Researcher: The target is a DUF4177 domain-containing protein from the Microgenomates group.

Target sequence: MAEKWKYKRIVAVKSDGLVVQIDGVAQTDRHGTDIDRMLEMYGDAGYKLIATNDTTFGGTPAIQYVFMASAGPLRD

Starting nanobody: EVQLQASGGGLVQAGGSLRLSCAASRSVSNVMFDGWYRQAPGKQRELVASIFSNGGTLYPDSVKGRFAISRDNAENTVYLQMNSLKPEDTAVYYCNTDIRGNEDFWGQGTQVTVSS

The predicted pose of the binder on its target:
Amino acid sequence: MAEKWKYKRIVAVKSDGLVVQIDGVAQTDRHGTDIDRMLEMYGDAGYKLIATNDTTFGGTPAIQYVFMASAGPLRD
Amino acid sequence: EVQLQASGGGLVQAGGSLRLSCAASRSVSNVMFDGWYRQAPGKQRELVASIFSNGGTLYPDSVKGRFAISRDNAENTVYLQMNSLKPEDTAVYYCNTDIRGNEDFWGQGTQVTVSS
């Protein structure tokens, strides 16, 4: 049986881990959270970190973190 | 299918308070997190509060200390208490629920307008 998957994509500045984008939406302020807290909170909620990719945010070196969780079976 | 109904918006003077409600159409189990987002005309939608299944919360600096998210599982309702409102808080507010093993659910939104 095929499975649906859902994803969270978090972008954090490489030098300090400041989260600057959530699911493609730039954050206008700090969320009071760096990437380490995001890893803890999403992991406790049931998302698994499945990939990291180097990227940039406004020309600043950053890392994209991709989390995955089950969204249930494809049949509804 | 779970439907989310956001309500509690309205017109309020600056410095005032509102409490938004996000009621689910039926009992919702296995919630990973709930969130409130807002979108003002001409701006991108932004997260303003999240509450995770472990009770942890997240707020951007622009609302920290003024907004509080909470969840009432018995009523299947998530609340956003908004205090010390500013004209800059004017937006349509949307709620979202992320469920383990299901697709995300979104409310249609409720308008908040803060006059000076």

Modeller: Every structure and binding outcome here is a prediction from a model of the complex, not a measurement.

Researcher: Numbering each chain sequentially, what happens with p.Phe52Tyr and p.Gly56Ser in CDR2, plus p.Asp98Trp in CDR3?

Modeller: Predicted affinity decreases sharply, with no reliable pose. In the starting binder, Phe52 rests against target Met41 and Tyr42, Gly56 grazes the same helix, and Asp98 forms a salt bridge with target Lys6. Tryptophan cannot supply that charge, although any of the changes could contribute.

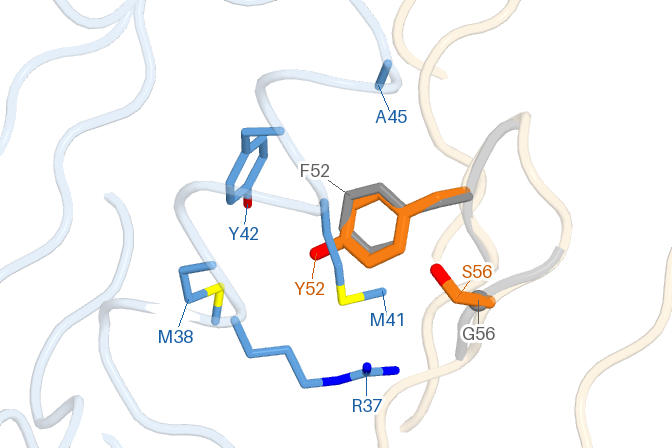
Binder p.Phe52Tyr and p.Gly56Ser are overlaid on the earlier pose near target Arg37, Met41 and Tyr42, with old side chains gray, new ones orange and target residues blue. Only one of the repeated predictions is pictured each time, with dashes for its possible hydrogen bonds; the text follows the consensus of the predictions, so the two can differ.

Researcher: What about p.Asp98Glu with p.Asn102Thr?

Modeller: Predicted affinity increases, and this mutant becomes the current lead. Glu98 keeps the links to target Lys6 and Tyr47 and adds a salt bridge with Lys8, plausibly through its longer reach. Thr102 makes the same backbone hydrogen bond to target Lys6 as asparagine. The added bridge is a tempting explanation, but neither change is isolated.

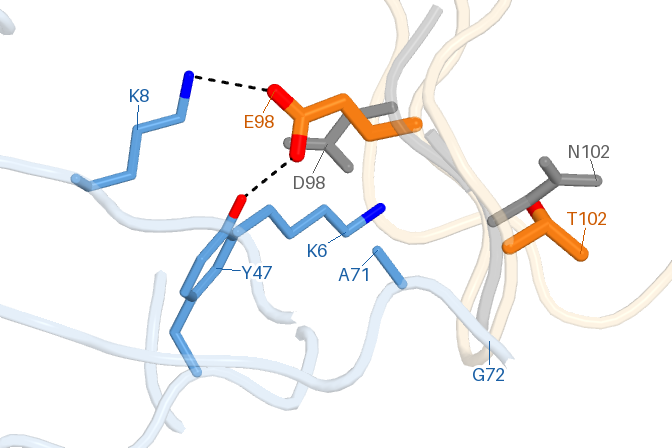
Binder p.Asp98Glu and p.Asn102Thr appear with target Lys6, Lys8 and Tyr47.

Researcher: On that background, how do p.Glu98Leu, p.Ile99Phe and p.Arg100Lys fare?

Modeller: They are expected to hurt badly, leaving the placement uncertain. Leucine cannot pair with the target's lysines as Glu98 does. Ile99 also bonds to target Lys6 through its backbone, and Arg100 to the backbone of target Asp44 and Ala45, so neighboring attachments are altered together.

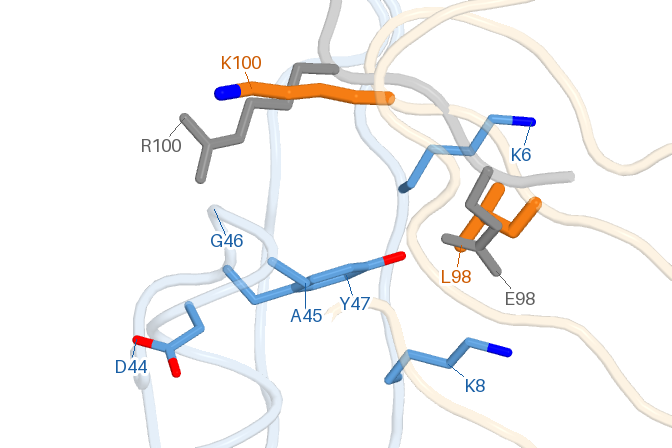
Binder p.Glu98Leu and p.Arg100Lys are shown with target Lys6, Lys8, Asp44 and Ala45.

Researcher: And p.Gly56Arg, p.Thr57Val and p.Gly101Thr?

Modeller: Predicted affinity falls steeply, and no convincing complex emerges. In the current lead, Thr57 has a backbone hydrogen bond to target Arg37, and Gly101 pairs with the backbone of target Ser70 and Gly72. Replacing glycines could strain the loops, or arginine at 56 could repel target Arg37.

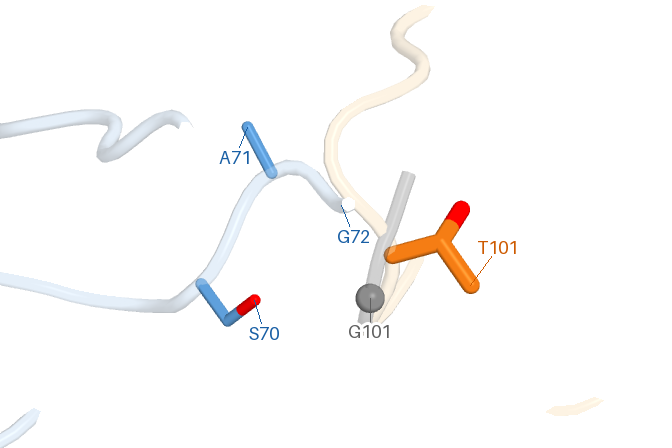
Binder p.Gly101Thr is laid onto the earlier pose beside target Ser70, Ala71 and Gly72.

Researcher: What do p.Phe52Met, p.Leu58Ala and p.Glu98Thr do?

Modeller: The predicted affinity loss is large, with no dependable pose. Binder Phe52 and Leu58 cover a hydrophobic stretch of target helix around Met38, Met41 and Tyr42. Losing the ring and trimming the leucine probably weakens that packing, while threonine removes the charge at 98.

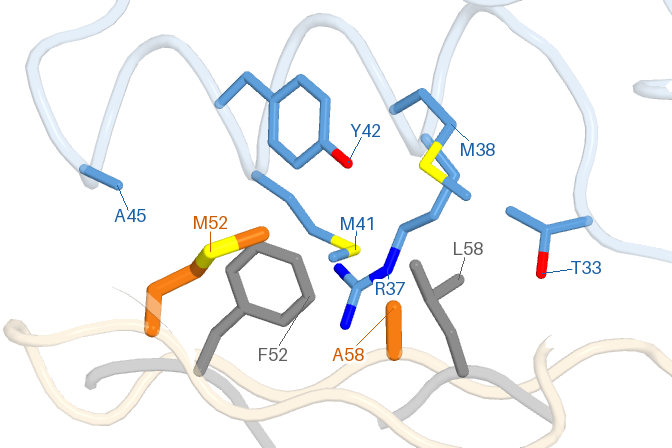
Binder p.Leu58Ala and p.Phe52Met are drawn with target Met38, Met41 and Tyr42.

Researcher: How about p.Tyr59Pro alone, in CDR2?

Modeller: It is expected to help, and joins the current lead. Tyrosine only brushes target His31 and Gly32, and proline likewise brushes His31 and Thr33. Nearby, binder Pro60 gains contact with target Gly32 while Leu58 loses Thr33; farther off, Glu98 settles against target Tyr47. Proline's rigid backbone may position its neighbors more favorably.

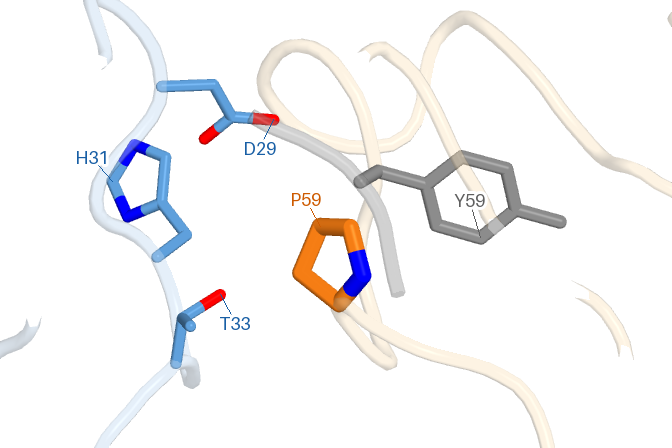
Binder p.Tyr59Pro is shown near target Asp29, His31 and Thr33.

Researcher: What follows from p.Arg100Ser with p.Asp104Leu?

Modeller: Predicted affinity drops heavily, and the pose is unresolved. Serine is probably too short to match Arg100's hydrogen bonds to the target backbone at Asp44 and Ala45. Leucine cannot replace Asp104's salt bridge with target Lys6. Either loss could matter.

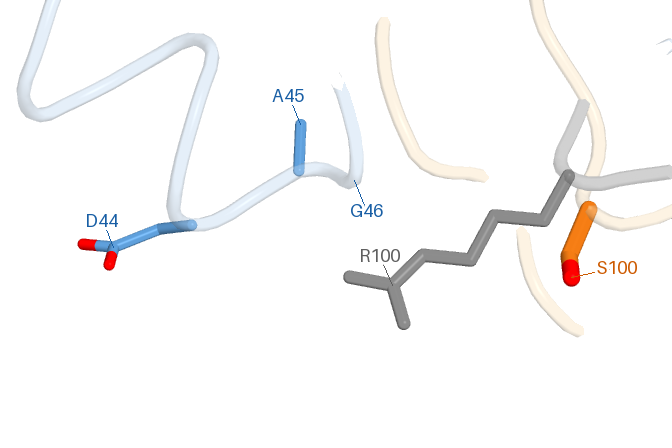
Binder p.Arg100Ser is overlaid on the earlier pose by target Asp44, Ala45 and Gly46.

Researcher: And p.Arg26Gln in CDR1 with p.Phe52Lys?

Modeller: Expected affinity is far lower, without a trustworthy pose. Binder Arg26 has no steady target contact, whereas Phe52 lies against target Met41, Tyr42 and Ala45. Putting a charge on that largely nonpolar patch is the likelier cause.

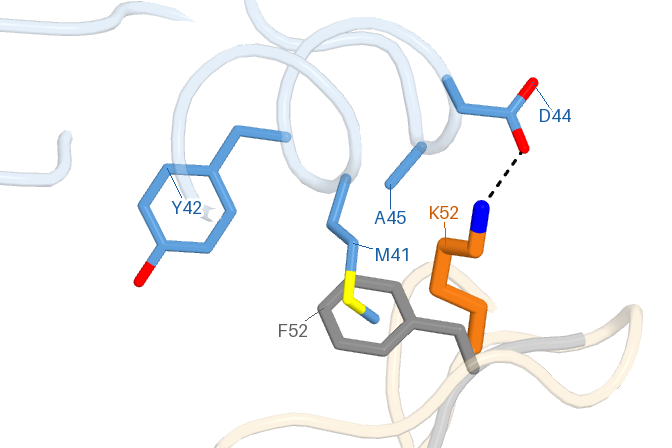
Binder p.Phe52Lys appears with target Met41, Tyr42, Asp44 and Ala45.

Researcher: What if p.Glu98Leu and p.Arg100Lys come without a change at 99?

Modeller: Predicted affinity again decreases greatly and the placement is uncertain, so the drop does not require phenylalanine at 99. Leucine forfeits the bridges to target Lys6 and Lys8. Lysine keeps the charge at 100 but lacks arginine's broad hydrogen-bonding group. Their shares remain unknown.

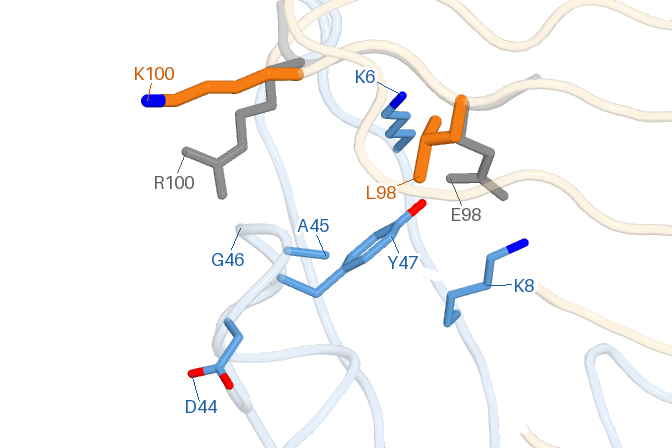
Binder p.Glu98Leu and p.Arg100Lys are laid onto the earlier pose with target Lys6, Lys8, Ala45 and Tyr47.

Researcher: How does the binder take p.Gly56Arg, p.Ile99Gly and p.Arg100Trp?

Modeller: These are expected to hurt severely, and no clear pose results. Arginine adds bulk where Gly56 skims target Met41. Glycine may loosen the backbone that Ile99 presents to target Lys6, and tryptophan is unlikely to reproduce Arg100's bonds at the end of the target helix.

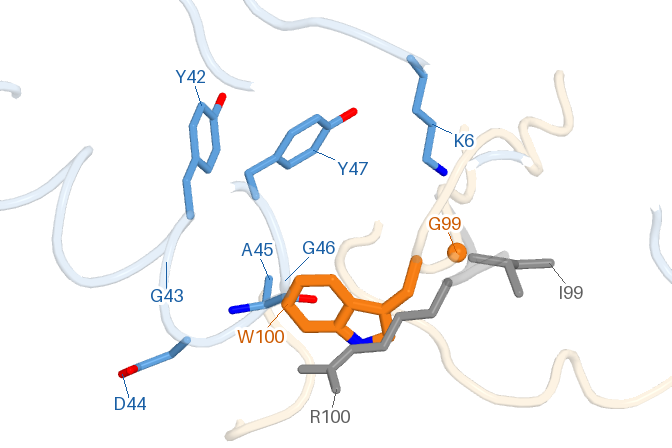
Binder p.Arg100Trp and p.Ile99Gly are overlaid on the earlier pose near target Lys6, Asp44 and Ala45.

Researcher: What about p.Met32Gly with p.Pro59Ser?

Modeller: Predicted affinity decreases substantially, with the binder's position in doubt. Met32 in CDR1 nestles against target Ala45, Gly46 and Tyr47, and glycine has no side chain to fill that space. Serine also gives up proline's restraint beside target His31 and Thr33.

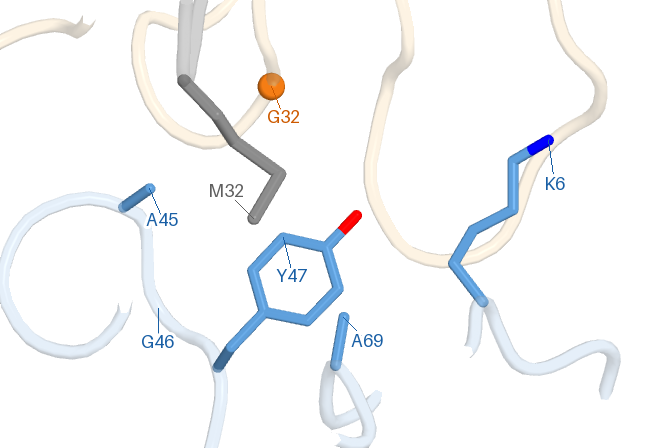
Binder p.Met32Gly is shown with target Ala45, Gly46 and Tyr47.

Researcher: And p.Arg26Tyr, p.Leu58Ile and p.Gly101Asp together?

Modeller: Predicted affinity increases, and all three enter the current lead. Ile58 keeps target Met38 and Met41 but trades Arg37 for Tyr42, perhaps fitting the hydrophobic patch better. Tyr26, like arginine, makes no lasting contact. Asp101 only grazes target Ser70 to Gly72, so glycine's backbone bonds there appear dispensable. No single change can take the credit.

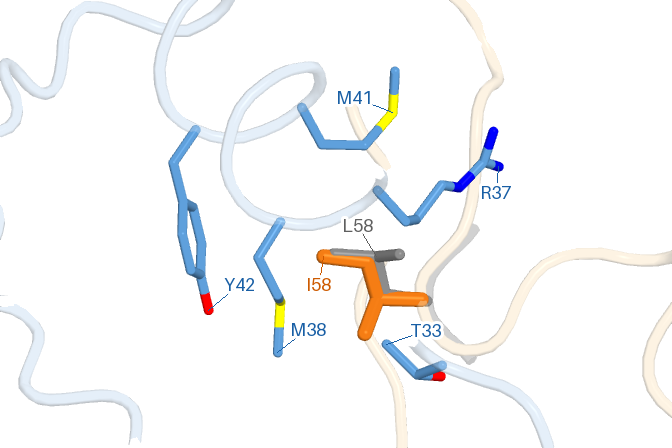
Binder p.Leu58Ile is drawn with target Arg37, Met38, Met41 and Tyr42.

Researcher: From there, what do p.Asp101Thr and p.Glu103Leu give?

Modeller: Predicted affinity decreases, and the binder shifts. Thr101 gains a backbone hydrogen bond to target Lys6, but Leu103 lacks glutamate's salt bridge with target Lys4 and its backbone pairing with Ala71. Binder Met32 and Phe33 also lose some packing. Those losses plausibly outweigh the gains.

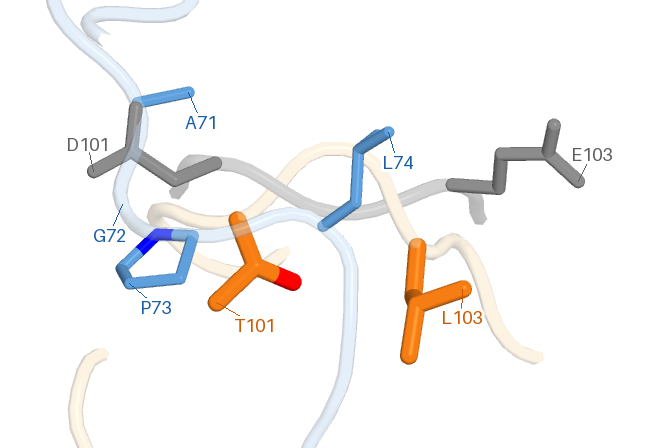
Binder p.Asp101Thr and p.Glu103Leu appear near target Ala71, Gly72 and Leu74, with the old binder laid onto the new pose.

Researcher: What about just p.Asp101Glu?

Modeller: It is expected to hurt. Where aspartate makes only glancing contact, Glu101 pairs with the backbone of target Ser70 and leans on Leu74, while framework Glu46 loses its bond to the backbone of target Thr28. The local contacts don't explain the decline.

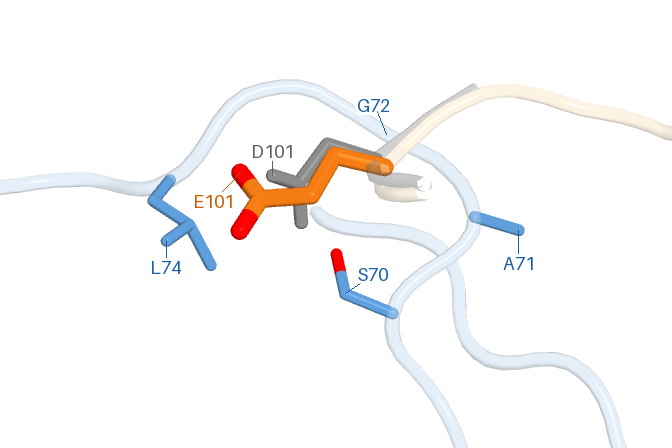
Binder p.Asp101Glu is shown beside target Ser70, Gly72 and Leu74.

Researcher: And restoring the original residue with p.Pro59Tyr?

Modeller: Predicted affinity decreases markedly. Both residues touch the target loop around His31 only lightly. With tyrosine, binder Asp61 gains contact with target Arg30, but binder Glu46 loses its hydrogen bonds and packing with target Thr28. This supports an indirect role for proline in seating the framework.

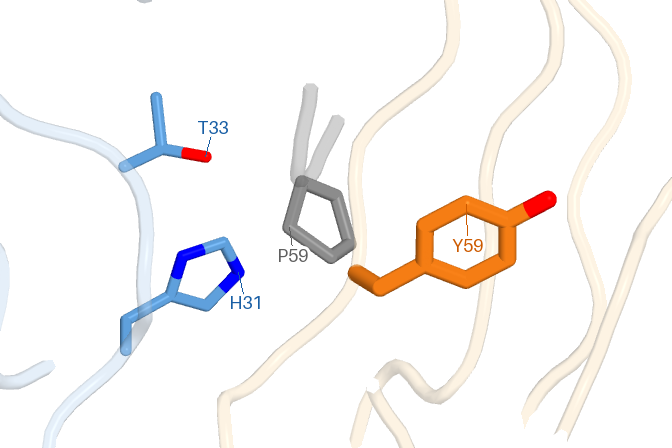
Binder p.Pro59Tyr appears with target His31 and Thr33.

Researcher: How do p.Gly56Ser, p.Ile99Phe and p.Asp104Asn compare with the current lead?

Modeller: Their predicted affinity is much lower. Ser56 sits more closely against target Met41, and Phe99 keeps the backbone bond to target Lys6. Asn104, however, reduces a salt bridge with Lys6 to a neutral hydrogen bond, and binder Met32 and Phe33 lose target Gly46 and Tyr47, respectively. The lost charge is one possible cause.

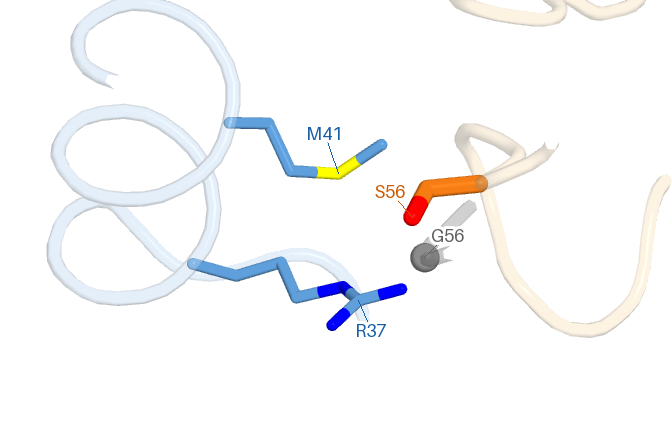
Binder p.Gly56Ser is drawn with target Arg37 and Met41.

Researcher: What does p.Ile99Asp do by itself?

Modeller: It is expected to hurt greatly, although the backbone bond to target Lys6 survives. The framework gains backbone bonds to target Ala26 and Thr28, while Met32 and Phe33 again lose packing. Isoleucine's branched, nonpolar side chain may support the shape of CDR3, so an acid near the target's lysines is not automatically useful.

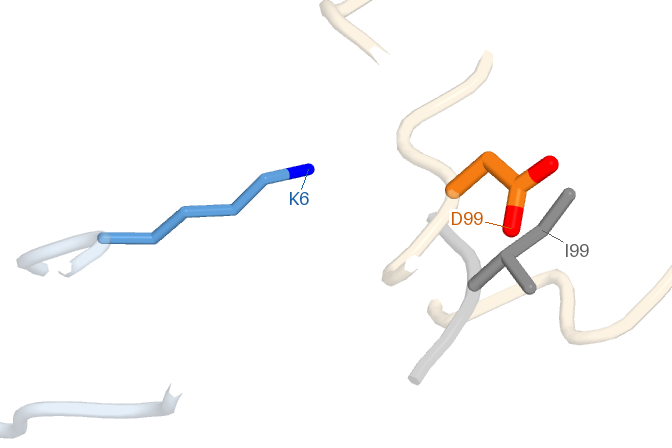
Binder p.Ile99Asp is shown beside target Lys6.

Researcher: And p.Ile99Asp combined with p.Gly56Met and p.Thr102Ser?

Modeller: Predicted affinity is far below the current lead's, and the pose moves. Met56 meets target Met41 more fully than glycine, and Asp99 and Ser102 retain their backbone bonds to target Lys6, but binder Phe33 leaves target Tyr42 and Tyr47. Aspartate at 99 alone gives a large predicted loss, and its companions do not rescue it.

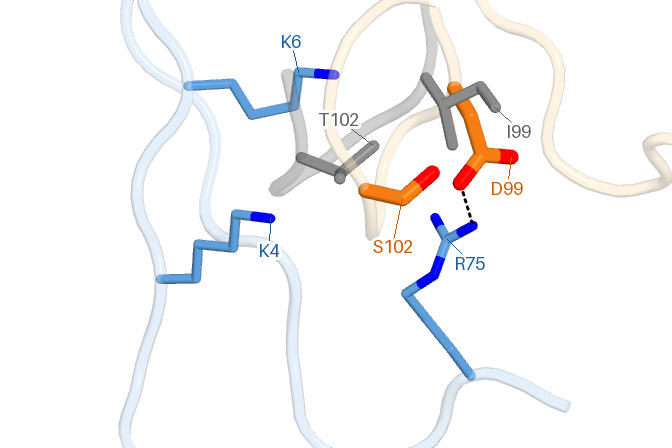
Binder p.Thr102Ser and p.Ile99Asp appear with target Lys4, Lys6 and Arg75, with the old binder laid onto the new pose.

Researcher: What about p.Phe33Val, p.Asn54Gly and p.Glu98His?

Modeller: A large decrease in affinity is predicted, with no credible pose. Valine is probably too small to span target Lys8, Tyr42, Ala45 and Tyr47 as Phe33 does, and histidine lacks Glu98's negative charge. Asn54 only skims target Met41 and Asp44, making it a less likely cause.

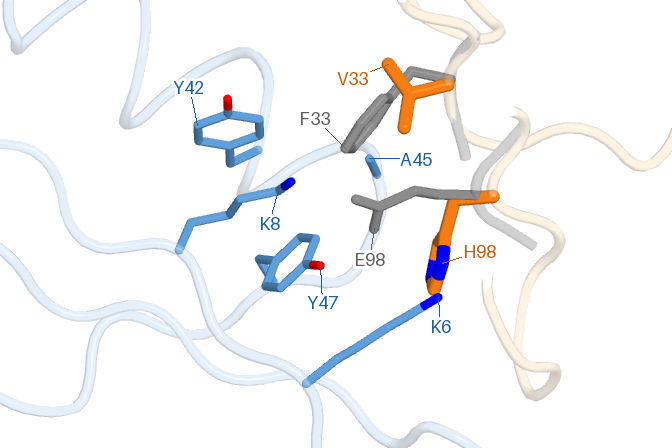
Binder p.Phe33Val and p.Glu98His are overlaid on the earlier pose with target Lys6, Lys8, Tyr42 and Tyr47.

Researcher: Which design comes out best overall?

Modeller: The one carrying p.Arg26Tyr, p.Leu58Ile, p.Tyr59Pro, p.Asp98Glu, p.Gly101Asp and p.Asn102Thr. Its predicted affinity is far above the starting binder's, though confidence in the modelled interface is moderate.

Final sequence: EVQLQASGGGLVQAGGSLRLSCAASYSVSNVMFDGWYRQAPGKQRELVASIFSNGGTIPPDSVKGRFAISRDNAENTVYLQMNSLKPEDTAVYYCNTEIRDTEDFWGQGTQVTVSS

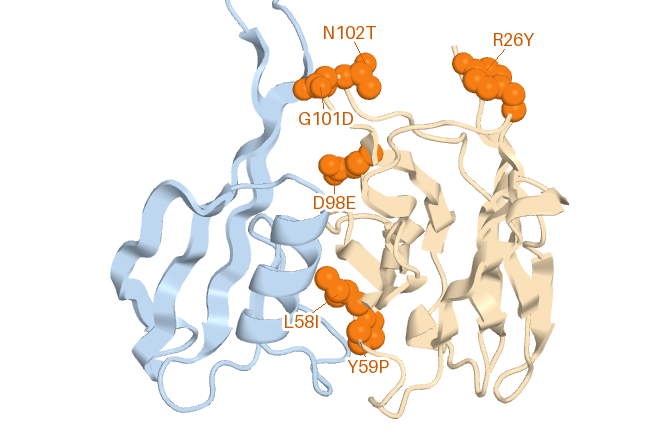
The whole final complex shows the target in pale blue and the binder in pale orange, with side chains that differ from the start as orange spheres.

Researcher: So what does this target want from a binder?

Modeller: The predictions favor well-placed acids facing the target's lysines: binder Glu98 for Lys6 and Lys8, Glu103 for Lys4, and Asp104 for Lys6. Between them, they favor isoleucine at 99, arginine at 100 to bond with the backbone of target Ala45, and aspartate over glutamate at 101.

They also favor hydrophobic cover, with binder Met32, Phe33, Phe52 and Ile58 lying over target Met38, Met41, Tyr42, Ala45 and Tyr47. Proline at 59 seems to help seat the framework, where binder Glu46 meets target Thr28.

The clearest things to avoid are aspartate at 99 and tyrosine at 59, each tested alone. Neutralizing the lysine-facing acids, shrinking or charging the hydrophobic residues, replacing Arg100 and enlarging Gly56 also look unfavorable, though that evidence comes only from combined changes.